Interviewer: The target is the bacterial ribonuclease P protein component: MKKLAKLSRSEDFATVRRRGTSWADRDIVLIASPRVDGNIELSSRCGFVVSRRVGNAVLRNRCKRRMRESAKSFNISNGHDIVFIARENLSRATFGRIQDSMSTLLLSAGLVVEKDIHEEN

The starting nanobody, numbered sequentially along its chain, is: QVQLQESGGGLVQPGGSLRLSCAASGFTFDDYVMSWVRQAPGEGREWVSSIGRVGDPAYYADSVKGRFTIARDNVKNTLYLLMDSLKSDDTAVYYCARHGVGPGGKVSWGQGTQVTVSS

Designer: All structures and binding outcomes here are predictions, with no measurements behind them.

Interviewer: Is the binder mutant Y59K/P103L affinity-enhancing, affinity-reducing or neutral?

Designer: Strongly affinity-reducing, by prediction. In CDR2, Y59 lies against target D25, S101 and T104, whereas lysine offers only a salt bridge to D25. In CDR3, P103L loses a backbone hydrogen bond to target N75, and the binder shifts. A charge pair may be a poor substitute for a broad ring, though either mutation could be responsible.

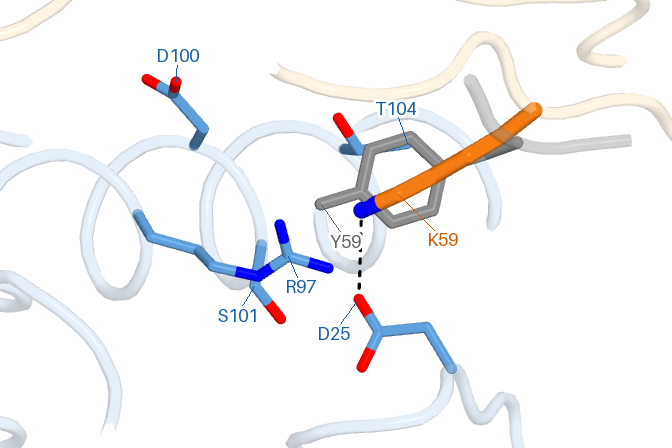
Y59K near target D25, S101 and T104, with the old side chain gray, the new one orange and target residues blue. The close-ups each come from a single predicted structure, whose polar contacts are dashed; the text counts only contacts that most of the models share.

Interviewer: Is G105A/V107T favourable or unfavourable for binding?

Designer: Very unfavourable in the model, which finds no reliable placement for it. In the starting CDR3, the G105 backbone hydrogen-bonds to target N75, while V107 nestles against target L107, V112 and E114 and pairs its backbone with V113 and K115. Alanine may restrict the turn, and threonine brings a hydroxyl to a largely nonpolar patch.

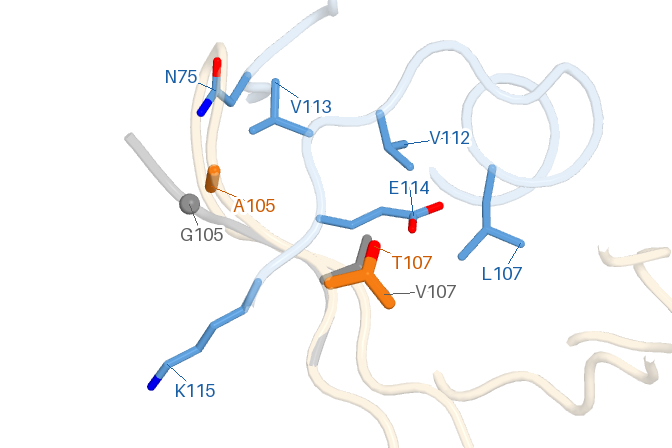
G105A/V107T overlaid on the earlier pose, near target N75, L107 and V112 to K115.

Interviewer: Does A58I/H99F/G100R compromise binding relative to the start?

Designer: No, it's a predicted improvement, and it becomes the reference. In CDR3, F99 gives up histidine's hydrogen bond to target S103 but extends its packing from S103 and L107 to F74 and V112. Binder I58 newly grazes target D25, while R100 has no steady partner. The binder also shifts, letting its framework W47 hydrogen-bond to the target L107 backbone. Broader nonpolar contact may help, but no mutation earns the credit alone.

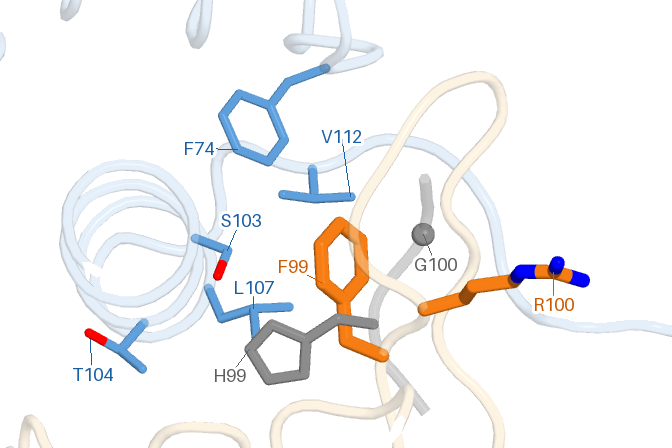
H99F/G100R with target F74, S103, L107 and V112.

Interviewer: Does F99D/K106N weaken or strengthen the association?

Designer: It's predicted to weaken it greatly, leaving no dependable pose. Binder K106 only brushes target K115, but F99 sits among target F74, L107 and V112. The cost of burying aspartate's charge there seems the likelier cause.

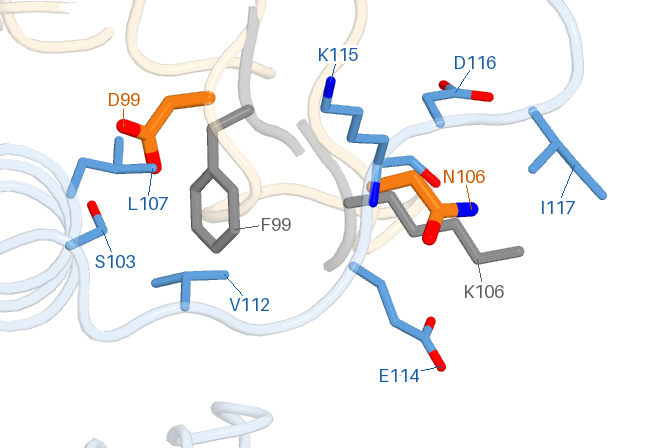
F99D/K106N overlaid on the earlier pose, near target L107, V112 and K115.

Interviewer: With G52M/P57V/P103E, would the binder hold on more firmly?

Designer: No, far less firmly, the model suggests, and its position becomes uncertain. In the reference, binder G52 skims target D100 and T104, binder P57 rests on target D100 and S101, and binder P103 meets target S73. Methionine may crowd the helix, and removing both prolines may loosen the loops.

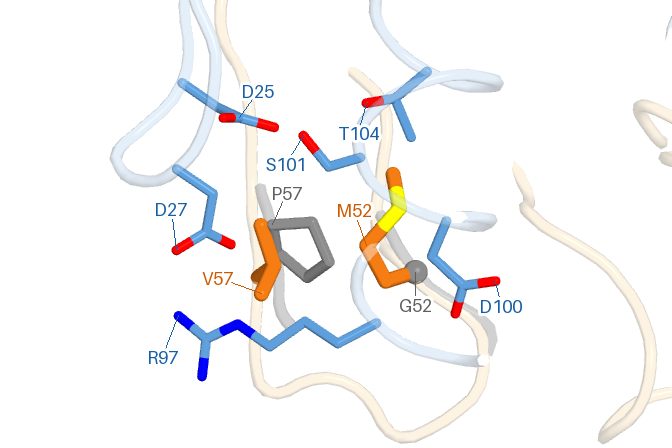
G52M/P57V overlaid on the earlier pose, near target D100, S101 and T104.

Interviewer: How would you categorise R98F/V101Q?

Designer: As sharply affinity-reducing in the prediction, without a trustworthy complex. In CDR3, V101 leans on target Q99, and a longer, polar glutamine may fit less well. Binder R98 has no steady target contact here, so contacts can't explain any part it plays.

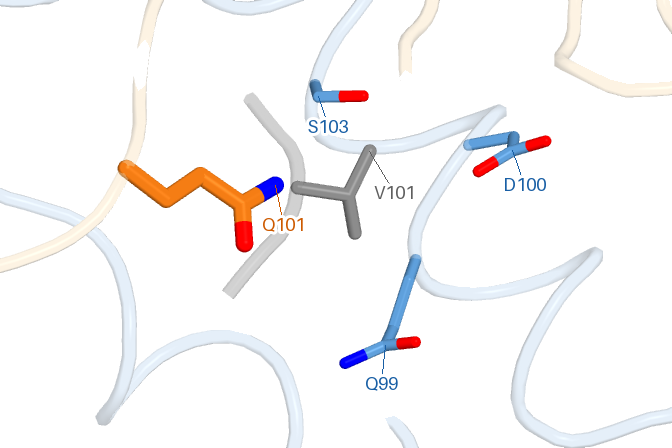
V101Q overlaid on the earlier pose, near target Q99, D100 and S103.

Interviewer: Is R53V/P57S favourable or unfavourable?

Designer: Highly unfavourable, as computed, with no settled pose. In CDR2, R53 hydrogen-bonds to target Q99 and the G96 backbone and forms a salt bridge with D100. Valine has neither the reach nor the charge for that. Binder P57, against the same helix, changes too, so blaming the lost arginine is an inference.

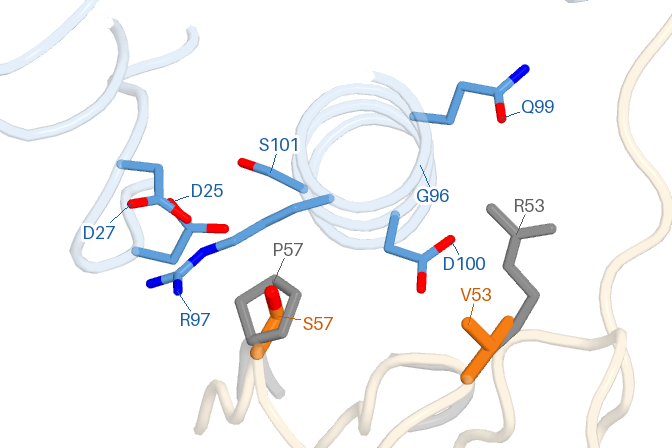
R53V/P57S overlaid on the earlier pose, near target G96, Q99, D100 and S101.

Interviewer: Does R53H/K106Y/S108R compromise binding?

Designer: Yes, severely in the model, which can't place the binder with confidence. Histidine is shorter than arginine and mostly uncharged, so it probably can't maintain the salt bridge to target D100. Binder K106 and S108 have little or no target contact in the reference, though bulkier replacements could add crowding.

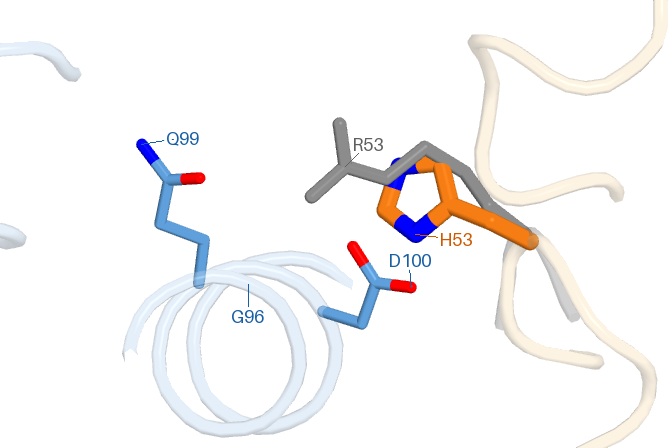
R53H overlaid on the earlier pose, near target G96, Q99 and D100.

Interviewer: Does F99H/K106S weaken or strengthen the association?

Designer: It strengthens the predicted association. The restored H99 retains the packing against target F74, S103, L107 and V112 and adds a hydrogen bond to S103. Binder S106 hydrogen-bonds to target N75 and settles against K115, perhaps helped by the removal of a like charge. Framework V2 and L4 now reach target I117, although binder W47 loses its hydrogen bond. The reference is now the start plus A58I/G100R/K106S.

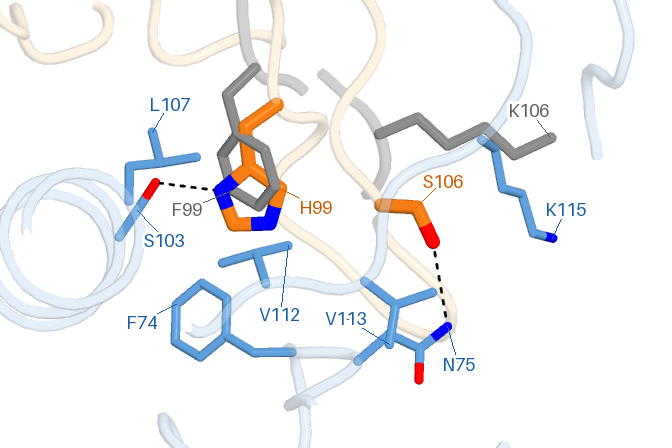
F99H/K106S with target F74, N75, S103 and K115.

Interviewer: Would P57S/S106L give a firmer hold?

Designer: No, a weaker one is expected. Binder L106 still touches target K115 but lacks the hydroxyl that bonds to N75. Binder S57 keeps contact with target D100 and loses S101, while binder D56 comes close to the similarly negative D100. Either mutation could contribute.

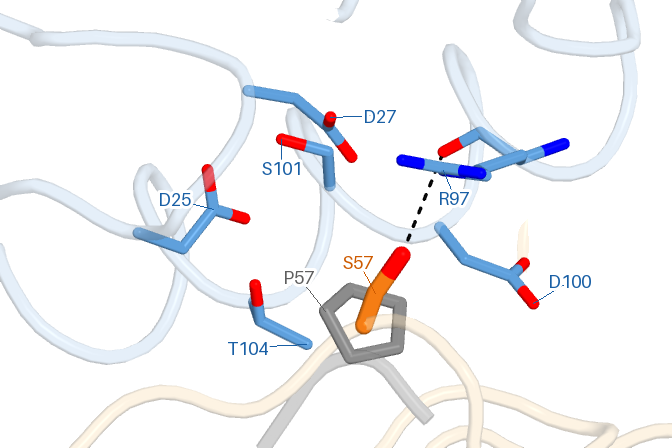
P57S with target R97, D100 and S101.

Interviewer: Which category does G52S/P103G/S106K fall into?

Designer: Heavily affinity-reducing, by prediction, with no credible pose. Lysine replaces the serine that bonds to target N75 and returns a positive charge near target K115. G52S adds bulk close to the target helix, and P103G may slacken CDR3 where proline touches target M1.

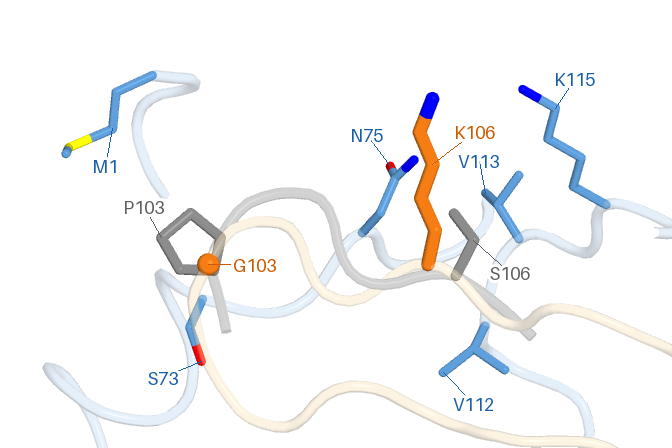
P103G/S106K with target M1, S73, N75 and K115.

Interviewer: Is H99V/S106K favourable or unfavourable for binding?

Designer: The prediction is very unfavourable. Of histidine's target partners, V99 keeps only L107, losing F74, V112 and the hydrogen-bonded S103. Binder K106 gives up target N75 and K115 and merely grazes D116. The binder shifts, and its V2 and L4 leave target I117. Valine looks too small to span the site.

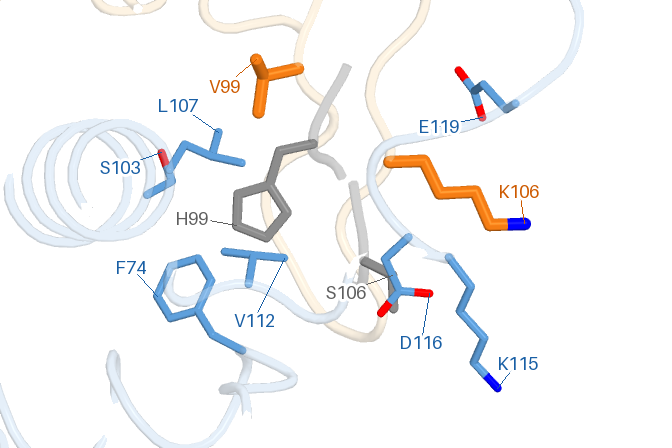
H99V/S106K with target F74, S103, L107, V112 and D116.

Interviewer: Does V33H/G52H/H99V compromise binding relative to the reference?

Designer: Yes, modelled binding falls steeply, and no clear arrangement emerges. In CDR1, V33 fits against target D100 and S103, while binder G52 lies by the same helix. Histidines may overfill both places, just as valine removes the ring at binder position 99.

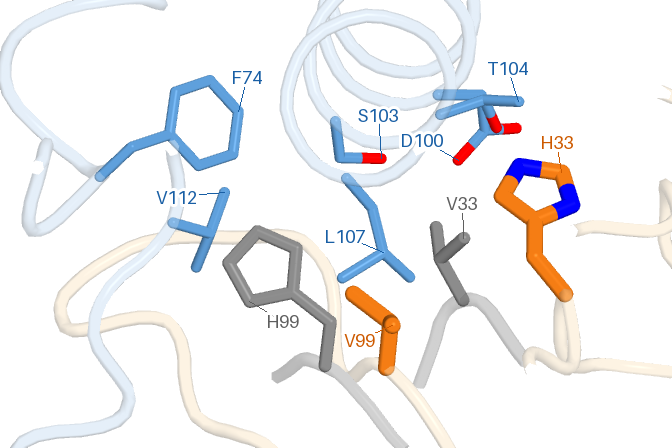
V33H/H99V with target F74, D100, S103 and L107.

Interviewer: Does P57S/P103A weaken or strengthen the association?

Designer: It strengthens it in the model, and both mutations join the reference. Their own contacts hardly explain why: S57 only skims target R97 and D100, and A103 trades target M1 for a light touch on S73. Elsewhere, binder W47 gains target T104 and binder Y59 gains target D25, though it loses W23 and S108. Binder R53 also loses some packing against target D100, which binder D56 again approaches. Replacing the prolines may let neighbouring residues settle better overall.

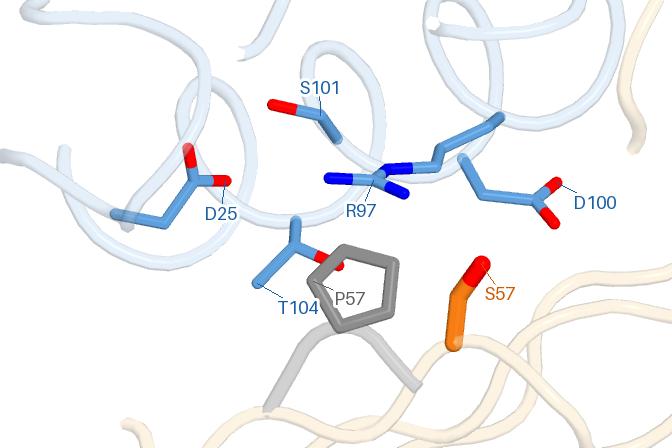
P57S with target D25, R97, D100 and T104.

Interviewer: With V33N/S106D, would the grip be firmer?

Designer: No, it's computed to be much looser, with no reliable docking. Asparagine puts a polar amide where binder V33 fits against target D100 and S103. Aspartate replaces the serine bonded to target N75, and any attraction to nearby K115 apparently can't rescue the pair.

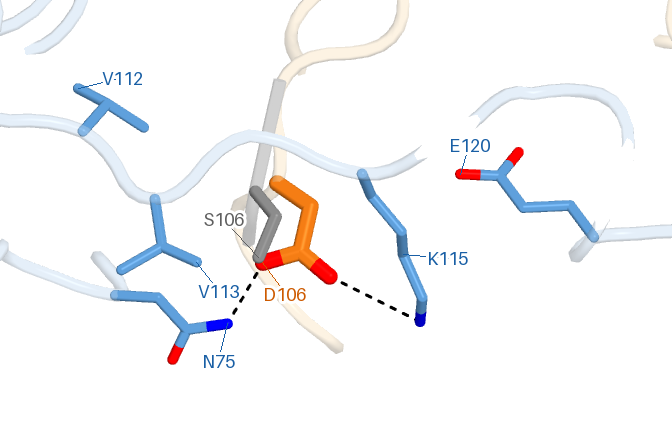
S106D with target N75, K115 and E120.

Interviewer: Is H99F/A103G affinity-enhancing, affinity-reducing or neutral?

Designer: Affinity-reducing, as modelled. Binder F99 adds contact with target L107 but forfeits the hydrogen bond to S103, while binder G103 brushes target S73 much as alanine does. Despite some gains elsewhere, binder W47 loses target T104, and binder Y59 loses target D25 and its bond to the S101 backbone. Extra nonpolar contact may not repay those losses.

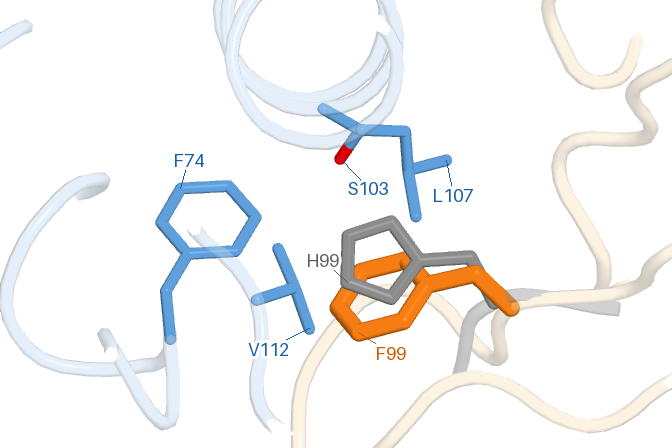
H99F with target F74, S103, L107 and V112.

Interviewer: Is S35I/S57Y/Y59H favourable or unfavourable?

Designer: Unfavourable in the prediction, despite new contacts. Binder Y57 spreads over target D25, R26 and the helix from R97 to T104, and hydrogen-bonds to D27. Binder I35 presses on target L107. However, H59 bonds to target T104 while giving up tyrosine's hold on D100 and S101, and binder V33 loses target D100 and S103. The added bulk may displace more useful interactions.

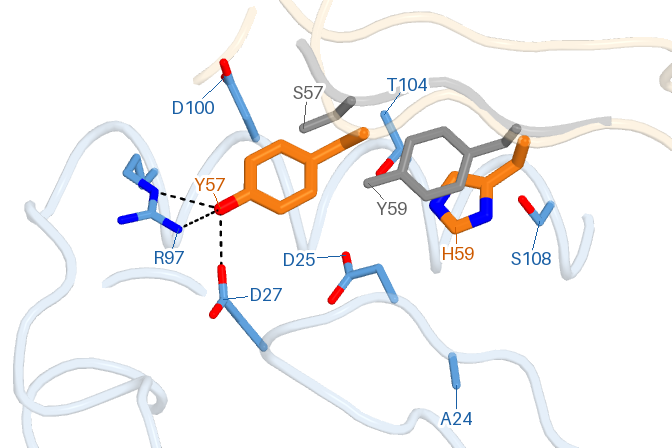
S57Y/Y59H near target D25, D27, D100 and T104, with the old binder overlaid on the new pose.

Interviewer: Does V33Y/G104L/S108M compromise binding?

Designer: Yes, a large loss is predicted, with the pose unresolved. Each mutation enlarges a residue already in contact: binder V33 with target D100 and S103, binder G104 with the target S73 backbone, and binder S108 with target I117. Crowding is plausible, and leucine may also resist a turn that glycine allows.

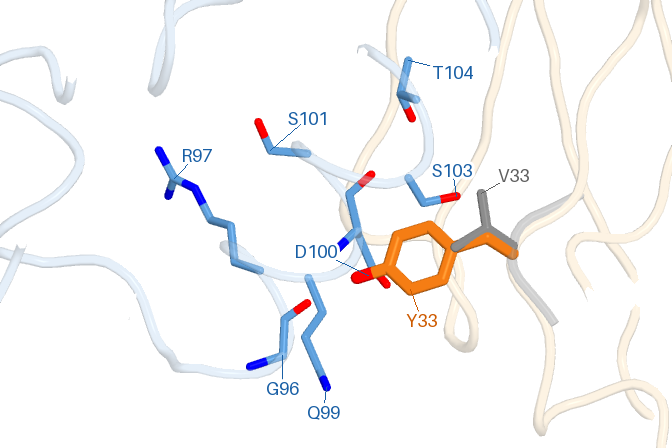
V33Y overlaid on the earlier pose, near target D100, S103 and T104.

Interviewer: Does H99F/S106V weaken or strengthen the association?

Designer: It's expected to weaken it. F99 gains target L107 but loses the hydrogen bond to S103, and V106 keeps neither of serine's target partners, N75 and K115. Binder W47 and Y59 shed contacts too. This suggests that polar groups are useful in this part of CDR3.

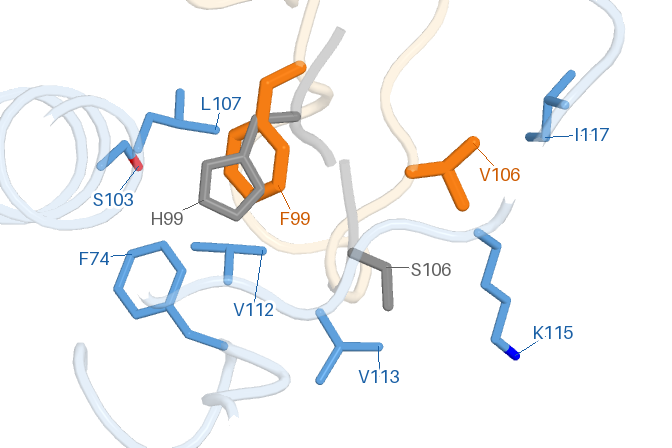
H99F/S106V with target F74, S103, L107 and K115.

Interviewer: Which design ranks highest overall?

Designer: The one carrying P57S/A58I/G100R/P103A/K106S, predicted to bind far better than the start, with a confidently modelled interface: QVQLQESGGGLVQPGGSLRLSCAASGFTFDDYVMSWVRQAPGEGREWVSSIGRVGDSIYYADSVKGRFTIARDNVKNTLYLLMDSLKSDDTAVYYCARHRVGAGGSVSWGQGTQVTVSS

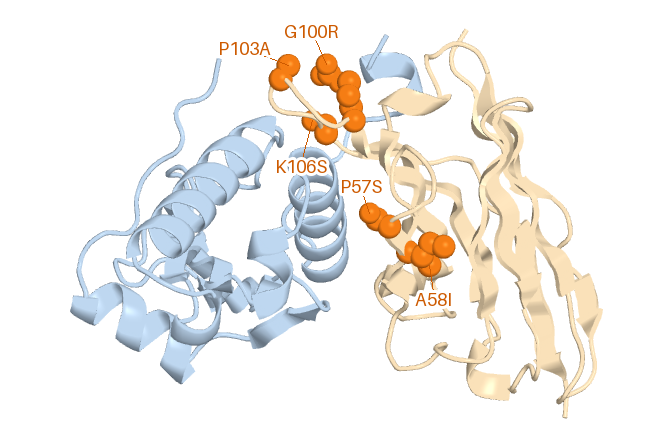
The whole final complex, with the target pale blue, the binder pale orange and side chains that differ from the start as orange spheres.

Interviewer: What does this target want from a binder?

Designer: Along the target helix from G96 to S108, the predictions favour a long, positive R53 to meet target Q99 and D100, a compact nonpolar V33, and aromatic W47 and Y59 around target T104. At binder position 99 they favour a ring against target F74 and V112. Phenylalanine is workable, but histidine also bonds to target S103 and appears in the best designs.

Further along CDR3, they favour glycines at 102, 104 and 105 for backbone bonds around target S73 and N75, and a small hydroxyl-bearing S106 for N75. Nonpolar binder V107 covers target L107 and V112 while pairing with the V113 and K115 backbone, and framework R45 and W109 hold target E114.

They disfavour bulk at binder positions 33, 52 and 104, aspartate or valine at 99, and losing the arginine at 53. Because the mutations come in groups, these preferences are inferences, and context matters: P57S appears in both better and worse mutants. Overall, the predictions favour a close fit that preserves the hydrogen bonds over larger side chains that simply add contact.